The target is a DUF3990 domain-containing protein from Streptococcus, possibly a single domain of it, and the binder is a nanobody.

Target sequence: MKLYHYSTFENFPSIQKEGLKIGSDGFVYLAESHELARAFAYFYGLQAYALFEVDIEPNEISESTDHNAEYFKGLTQKTSAKCYISEHNIPADRVKFIDMFWV

Starting nanobody: QVQLVESGGGSVQAGGSLRLSCAASGYTDSSYTFAWFRQAPGKGDERVAVIDTSSGRTNYADSVKGRFTISQDNAKNTVYLQMNSLKPEDTALYYCASDRNRDHPSPSINWGQGTQVTVSS

Co-folded model of the target and the binder:
Amino acid sequence: MKLYHYSTFENFPSIQKEGLKIGSDGFVYLAESHELARAFAYFYGLQAYALFEVDIEPNEISESTDHNAEYFKGLTQKTSAKCYISEHNIPADRVKFIDMFWV
Amino acid sequence: QVQLVESGGGSVQAGGSLRLSCAASGYTDSSYTFAWFRQAPGKGDERVAVIDTSSGRTNYADSVKGRFTISQDNAKNTVYLQMNSLKPEDTALYYCASDRNRDHPSPSINWGQGTQVTVSS
Repeated sequence: MKLYHYSTFENFPSIQKEGLKIGSDGFVYLAESHELARAFAYFYGLQAYALFEVDIEPNEISESTDHNAEYFKGLTQKTSAKCYISEHNIPADRVKFIDMFWV
Repeated sequence: QVQLVESGGGSVQAGGSLRLSCAASGYTDSSYTFAWFRQAPGKGDERVAVIDTSSGRTNYADSVKGRFTISQDNAKNTVYLQMNSLKPEDTALYYCASDRNRDHPSPSINWGQGTQVTVSS
């Protein structure tokens, strides 16, 4: 299935080379849509960010409820705002750069 | 658990100033992002200003650049929005939001209940 991840501009080169690494909380976070991933970046006021598409199987992830789904449904004007977690690093060959955004 | 309480709203004539406060409780460190949002009648939510309290980085909506200033105090639990040269178009419910930096890339967002600002022409 296709899920989405934003990253800071500083992390772009390492993601292209090494893929997505679990954070200090032990997870990689993946948004159900590229609009949701961009909305996460918007909340933090990022001046520039990269968007990635991630090819992953449903048995490799779990649904996350840590984010404020009601706010993000409103912000993205969608009926769903699902986010997922992976407990494992995602190798670079499963991560595709989509676009770079500037504010 | 984090709680946010806004204050400082009210009515003011065009050209006037107001200072909004967002008092936070329940935070255990200073690595947060705070944002001010506003909702005007007939419009969607607008992120007005944002501050990363660890780095001091700020960003502003174009509609308020040069008139509004977001800041934090030395206590690190209160964020301010200084609003100068107010226009009737600034009339809105203003509310603050926050989330923890860097360890949680999907915002869980803590919201305040909002404070009304009304600018008369």

The target's site spans helices (including Phe40, Phe43, Tyr44 and Phe72), strands (including Tyr6 and Tyr29) and loops (including Asp25 and Asp66). Numbering runs sequentially along each chain, with no antibody scheme.

All structures and effects here come from computation, not experiment. Each candidate makes swaps in the binder and is compared with the baseline, the best design so far. The starting nanobody has no reliably modelled position, so its contacts are unknown.

## Candidate 1

What follows from swapping serine 98 to glutamate and serine 108 to isoleucine, both in the binder's CDR3 loop?

Prediction: The modelled interaction gets weaker. The binder still finds no clear placement, and the baseline stays.

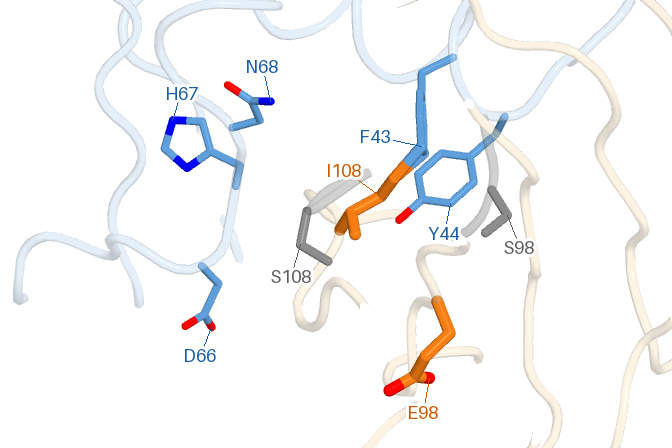
Serine 108 to isoleucine and serine 98 to glutamate near target Phe43 and Asp66, with old side chains gray, new ones orange and target residues blue. These views use one predicted model apiece and draw its polar contacts as dashes; the description keeps to bonds found in a majority of the models.

## Candidate 2

How does CDR3 respond to serine 98 to methionine, serine 106 to arginine and isoleucine 109 to glutamate?

Prediction: This is a predicted loss, with no dependable contacts to explain it.

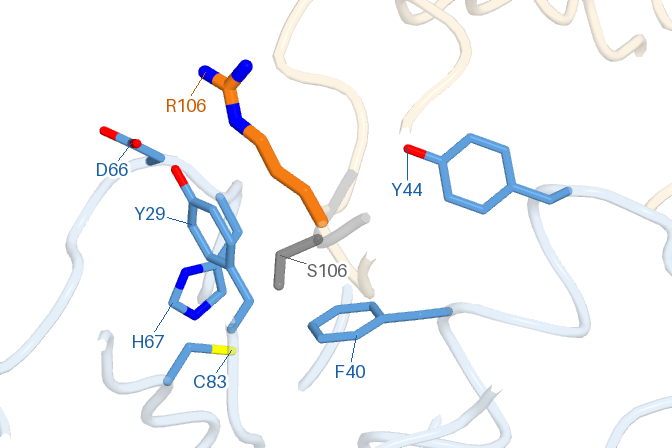
Serine 106 to arginine, with target Tyr29, Phe40 and Asp66.

## Candidate 3

What about alanine 97 to isoleucine and aspartate 99 to threonine, early in CDR3?

Prediction: The candidate is predicted to bind more weakly, and its position remains uncertain.

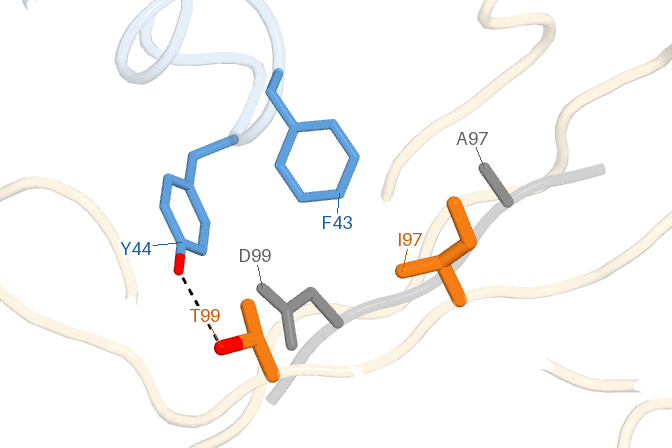
Aspartate 99 to threonine and alanine 97 to isoleucine, with target Phe43 and Tyr44.

## Candidate 4

What comes of arginine 57 to leucine in CDR2, with histidine 104 to tyrosine in CDR3?

Prediction: Modelled binding weakens, with no settled pose to suggest why.

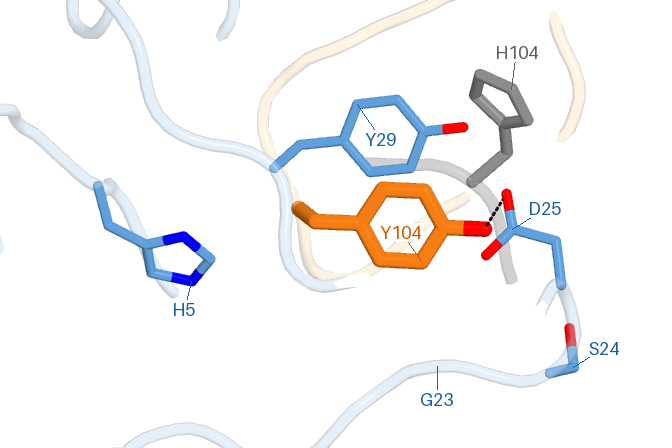
Histidine 104 to tyrosine near target His5 and Tyr29, with the old binder laid onto the new pose.

## Candidate 5

How do valine 50 to serine in CDR2, and aspartate 99 to glutamate and serine 108 to threonine in CDR3, fare together?

Prediction: They give a predicted loss and no trustworthy placement. The starting nanobody remains the baseline.

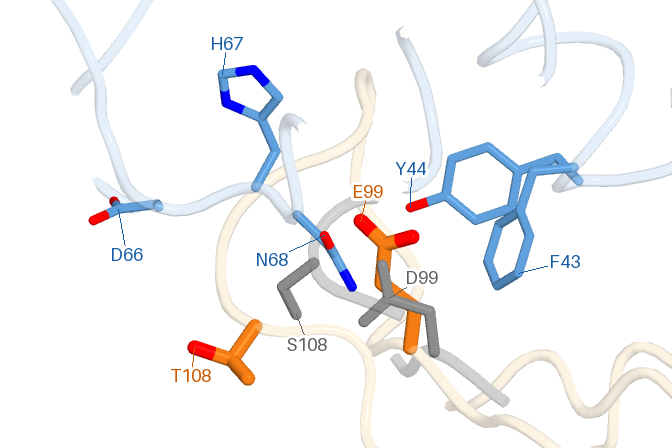
Aspartate 99 to glutamate and serine 108 to threonine, with target Tyr44 and Asp66.

## Candidate 6

What happens in CDR3 with histidine 104 to glycine, proline 105 to glycine and serine 108 to aspartate?

Prediction: The modelled interaction gets much stronger, and this becomes the baseline. The binder now has a defined position. Its Gly104 brushes target His5, Tyr6 and Tyr29, and its Gly105 backbone hydrogen-bonds to Tyr6. Binder Asp108 rests against target Asp66 despite their like charges. The flexible glycines may let the loop settle against the strands, though no swap is tested alone.

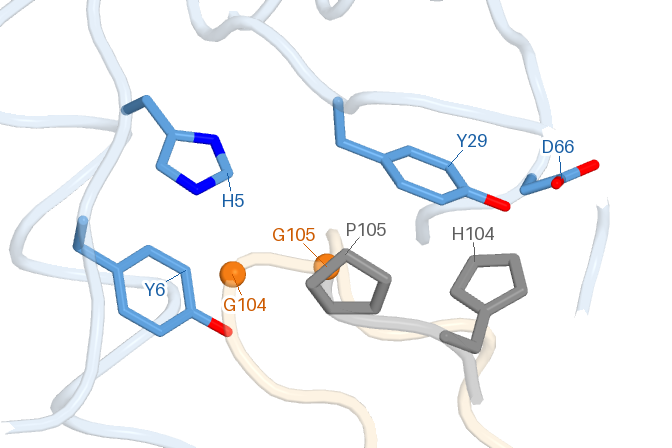
Proline 105 and histidine 104 to glycine, with target His5, Tyr6 and Tyr29.

## Candidate 7

Binder Asn101 grazes target Tyr44, Asp103 hydrogen-bonds to target Ser7, Thr8 and Asn11, and Gly104 skims the strands. What do asparagine 101 to histidine, aspartate 103 to serine and glycine 104 to leucine do?

Prediction: The predicted loss is large, and the defined pose disappears. Serine may be too short to keep those bonds, or leucine may crowd the loop.

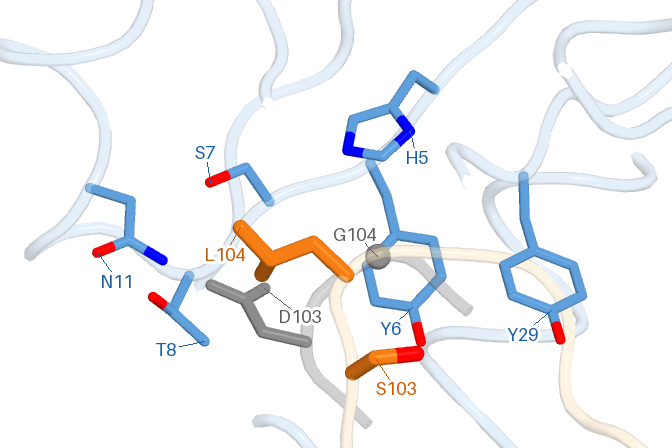
Aspartate 103 to serine and glycine 104 to leucine, with target Tyr6, Ser7, Thr8 and Asn11.

## Candidate 8

Binder Asp103 bonds to target Ser7, Thr8 and Asn11, while Ser106 lies against target Phe40. How do aspartate 103 to glutamate and serine 106 to alanine compare?

Prediction: The candidate is predicted to bind more tightly, and both swaps carry forward. Glu103 keeps the same bonds, Ala106 meets target Tyr29 as well as Phe40, and the binder's Ile109 backbone gains a hydrogen bond to target Asn68. A methyl group plausibly suits these rings better than a hydroxyl, but either swap could be responsible.

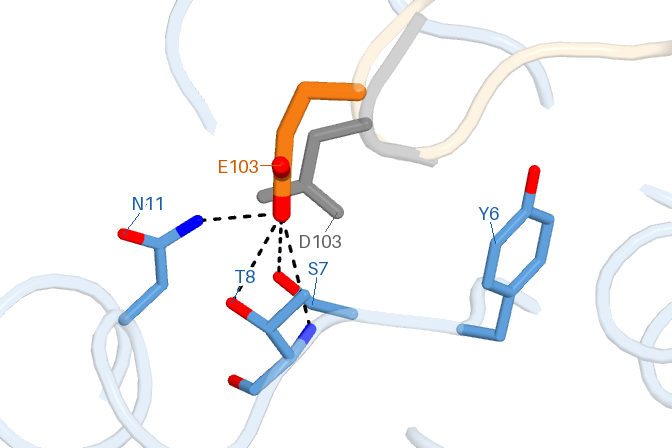
Aspartate 103 to glutamate, with target Ser7, Thr8 and Asn11.

## Candidate 9

Binder Asp99 contacts target Phe43 and Tyr44, hydrogen-bonding to the latter, and Asp108 adjoins target Asp66. What results from aspartate 99 to isoleucine and aspartate 108 to glutamine?

Prediction: The modelled interaction gets weaker, so the baseline stays. Ile99 reaches only Phe43, and Gln108 hardly meets Asp66. Binder Thr33 also leaves target Tyr44, though Asn101 moves against it. Reduced contact may outweigh any relief of charge repulsion.

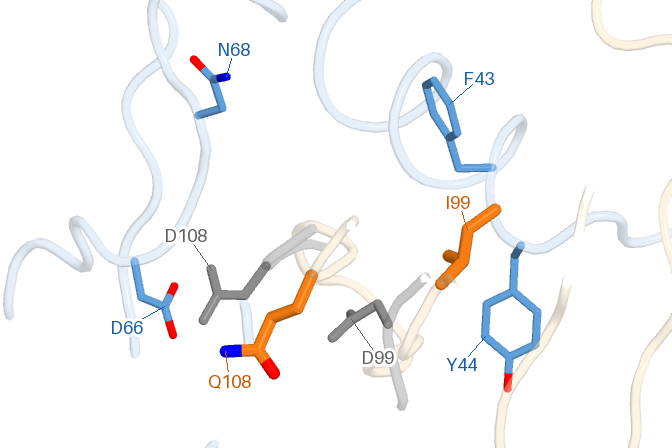
Aspartate 99 to isoleucine and aspartate 108 to glutamine, with target Phe43, Tyr44 and Asp66.

## Candidate 10

Binder Gly104 skims the target's strands, and the Gly105 backbone bonds to target Tyr6. What is the effect of glycine 104 to arginine and glycine 105 to aspartate?

Prediction: Predicted binding is far weaker, with no reliable placement left. This stretch of loop probably needs glycine's small size or flexibility.

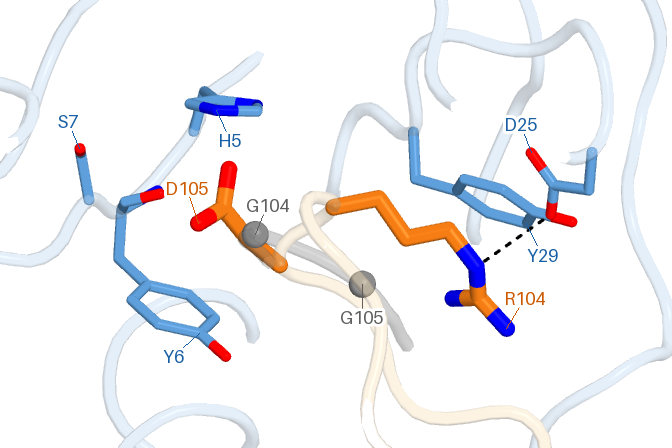
Glycine 105 to aspartate and glycine 104 to arginine, with target His5, Tyr6 and Tyr29.

## Candidate 11

Binder Arg57 hydrogen-bonds to the target's Tyr44 backbone, Arg102 to target Tyr29, and Glu103 to target Ser7, Thr8 and Asn11. What follows arginine 57 to serine, arginine 102 to tyrosine and glutamate 103 to glycine?

Prediction: A large predicted loss leaves the baseline in place. Ser57 only grazes target Gln47, Tyr102 only grazes target Tyr6 and Tyr44, and Gly103 makes no lasting contact. Removing these polar anchors together is the likely cause.

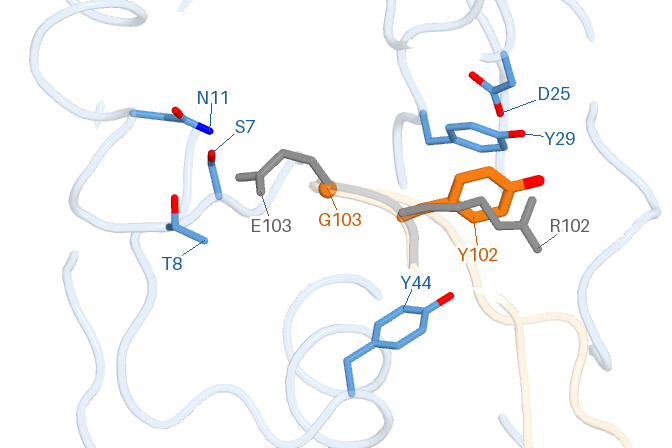
Arginine 102 to tyrosine and glutamate 103 to glycine, with target Ser7, Thr8 and Tyr29.

## Candidate 12

Binder Ser98 lightly touches target Phe43, and Asp108 sits against target Asp66. How do serine 98 to aspartate and aspartate 108 to glutamate fare?

Prediction: The modelled interaction gets much weaker. Asp98 still just touches Phe43, Glu108 only brushes target Asp66 and Asn68, and binder Ala106 leaves target Tyr29. Extra charge beside a ring, or the longer acid, may shift the loop.

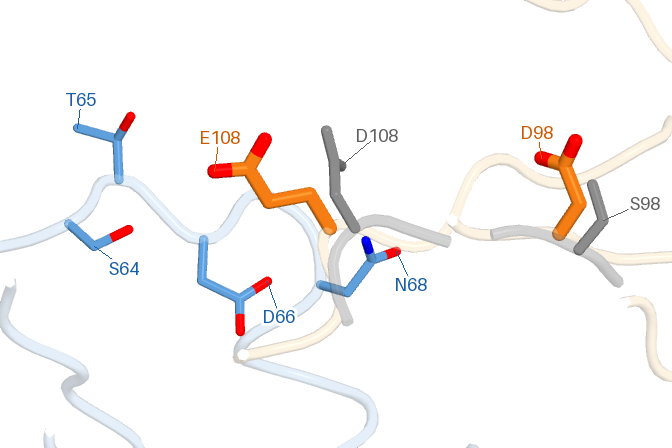
Aspartate 108 to glutamate and serine 98 to aspartate, with target Asp66 and Asn68.

## Candidate 13

Binder Arg102 bonds to target Tyr29, Glu103 to target Ser7, Thr8 and Asn11, and Gly105 to target Tyr6. What about arginine 102 to tyrosine, glutamate 103 to arginine and glycine 105 to serine?

Prediction: The candidate is predicted to bind more weakly and is set aside. Tyr102 nestles against target Tyr6, Thr8, Tyr44 and Leu46, and Arg103 forms a salt bridge with target Asp25. Ser105 keeps the backbone bond and adds target Tyr29 and Tyr44. These contacts apparently fail to make up for the lost hydrogen bonds.

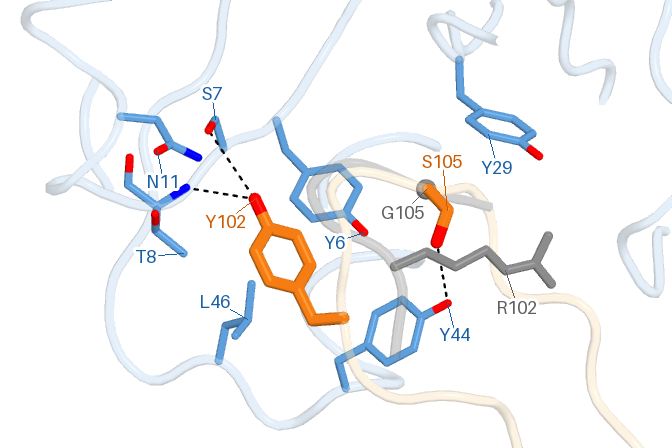
Arginine 102 to tyrosine and glycine 105 to serine, with target Tyr6, Tyr29 and Tyr44.

## Candidate 14

Binder Thr58 in CDR2 grazes target Gln47, Ala97 grazes target Phe43, and Asp99 contacts Phe43 and bonds to target Tyr44. What do threonine 58 to valine, alanine 97 to glycine and aspartate 99 to tryptophan do?

Prediction: The predicted gain is large, making this the baseline. Val58 and Gly97 make no steady contact, while Trp99 lies against Phe43 and Tyr44. The binder's Arg100 backbone now bonds to Tyr44, and its Arg102 forms a salt bridge with target Asp66, although Glu103 loses target Ser7. Tryptophan's broad ring likely suits the aromatic helix, but its share is not isolated.

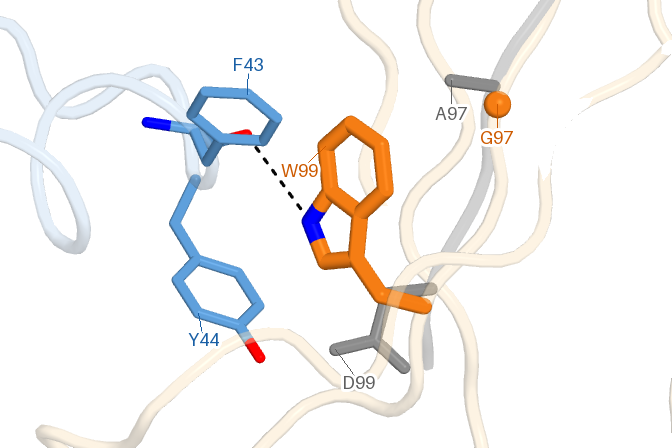
Aspartate 99 to tryptophan and alanine 97 to glycine, with target Phe43 and Tyr44.

## Candidate 15

Binder Trp99 covers target Phe43 and Tyr44, and Gly105 bonds to target Tyr6. What comes of tryptophan 99 to arginine and glycine 105 to histidine?

Prediction: Modelled binding weakens sharply, and the baseline holds. Arg99 keeps both ring contacts and adds hydrogen bonds, while His105 also reaches target Tyr29, Asp66, His67 and Cys83. However, binder Pro107 leaves target Phe40 and Phe43, and Arg100 loses its bond to Tyr44. The new side chains may pry the loop off the helix.

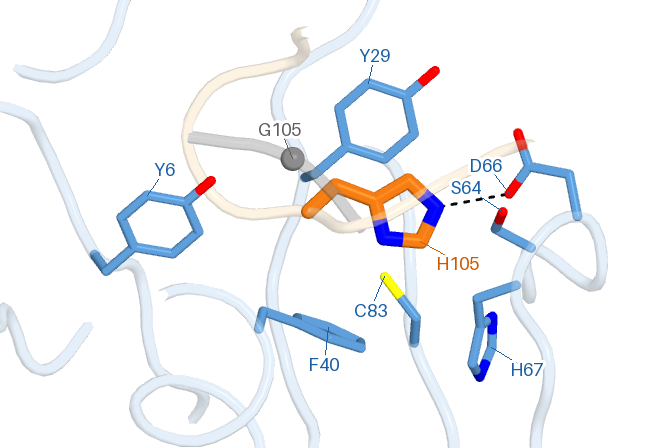
Glycine 105 to histidine, with target Tyr6, Tyr29, Asp66 and His67.

## Candidate 16

In this baseline, binder Glu103 bonds to the target's Ser24 backbone, Gly105 bonds to target Tyr6, and Ala106 fits against target Phe40, His67 and Cys83. How do glutamate 103 to tyrosine, glycine 105 to asparagine and alanine 106 to serine fare?

Prediction: The candidate is predicted to bind far more weakly and loses its defined position. Added bulk and polarity may spoil the loop's close fit.

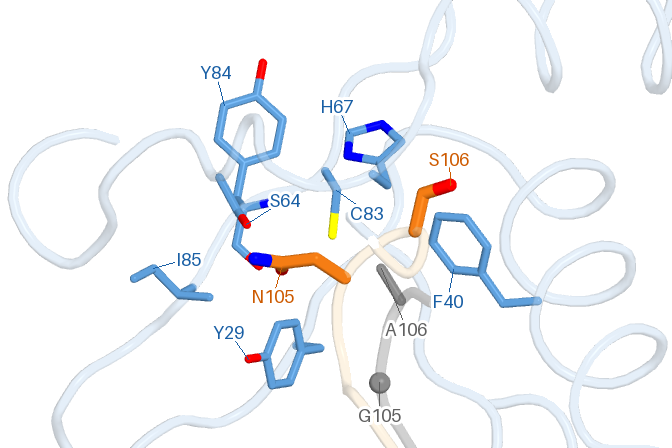
Alanine 106 to serine and glycine 105 to asparagine, laid onto the earlier pose near target Tyr29, Phe40 and His67.

## What the target wants

The best design is candidate 14, which also carries the swaps of candidates 6 and 8. It has a confidently modelled interface and is predicted to bind far more tightly than the start.

Final nanobody: QVQLVESGGGSVQAGGSLRLSCAASGYTDSSYTFAWFRQAPGKGDERVAVIDTSSGRVNYADSVKGRFTISQDNAKNTVYLQMNSLKPEDTALYYCGSWRNREGGAPDINWGQGTQVTVSS

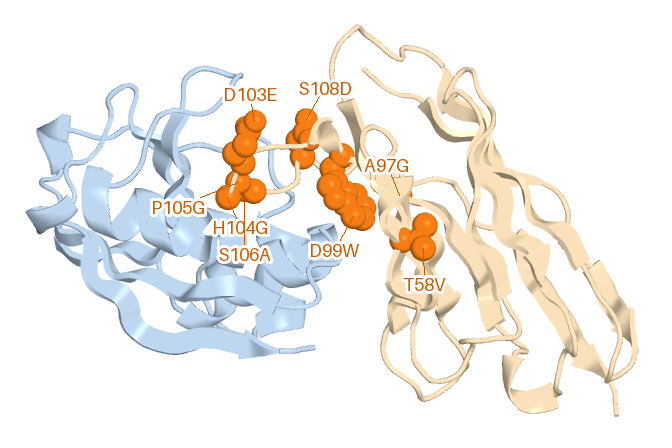
The final complex, with the target pale blue, the binder pale orange and changed side chains as orange spheres.

The predictions favor nonpolar side chains over the target's aromatic helices. Binder Trp99, Pro107 and Ile109 cover target Phe40, Phe43, Tyr44 and Phe72 between them, helped by framework Phe37 on Phe43 and Trp111 on Tyr71.

Polar anchors surround this patch. Binder Arg102 pairs with target Asp25 and Asp66, and Arg100 with Asp66, while binder Arg47, Arg57 and Asn59 hydrogen-bond to the target backbone at Tyr42, Tyr44 and Gly45.

Within CDR3, the predictions favor an acid at 103, glycines at 104 and 105, alanine at 106 and, despite the neighboring like charge, aspartate at 108. They argue against enlarging the glycines or stripping the polar anchors, even when new contacts appear. Because every candidate combines swaps, these preferences remain inferences.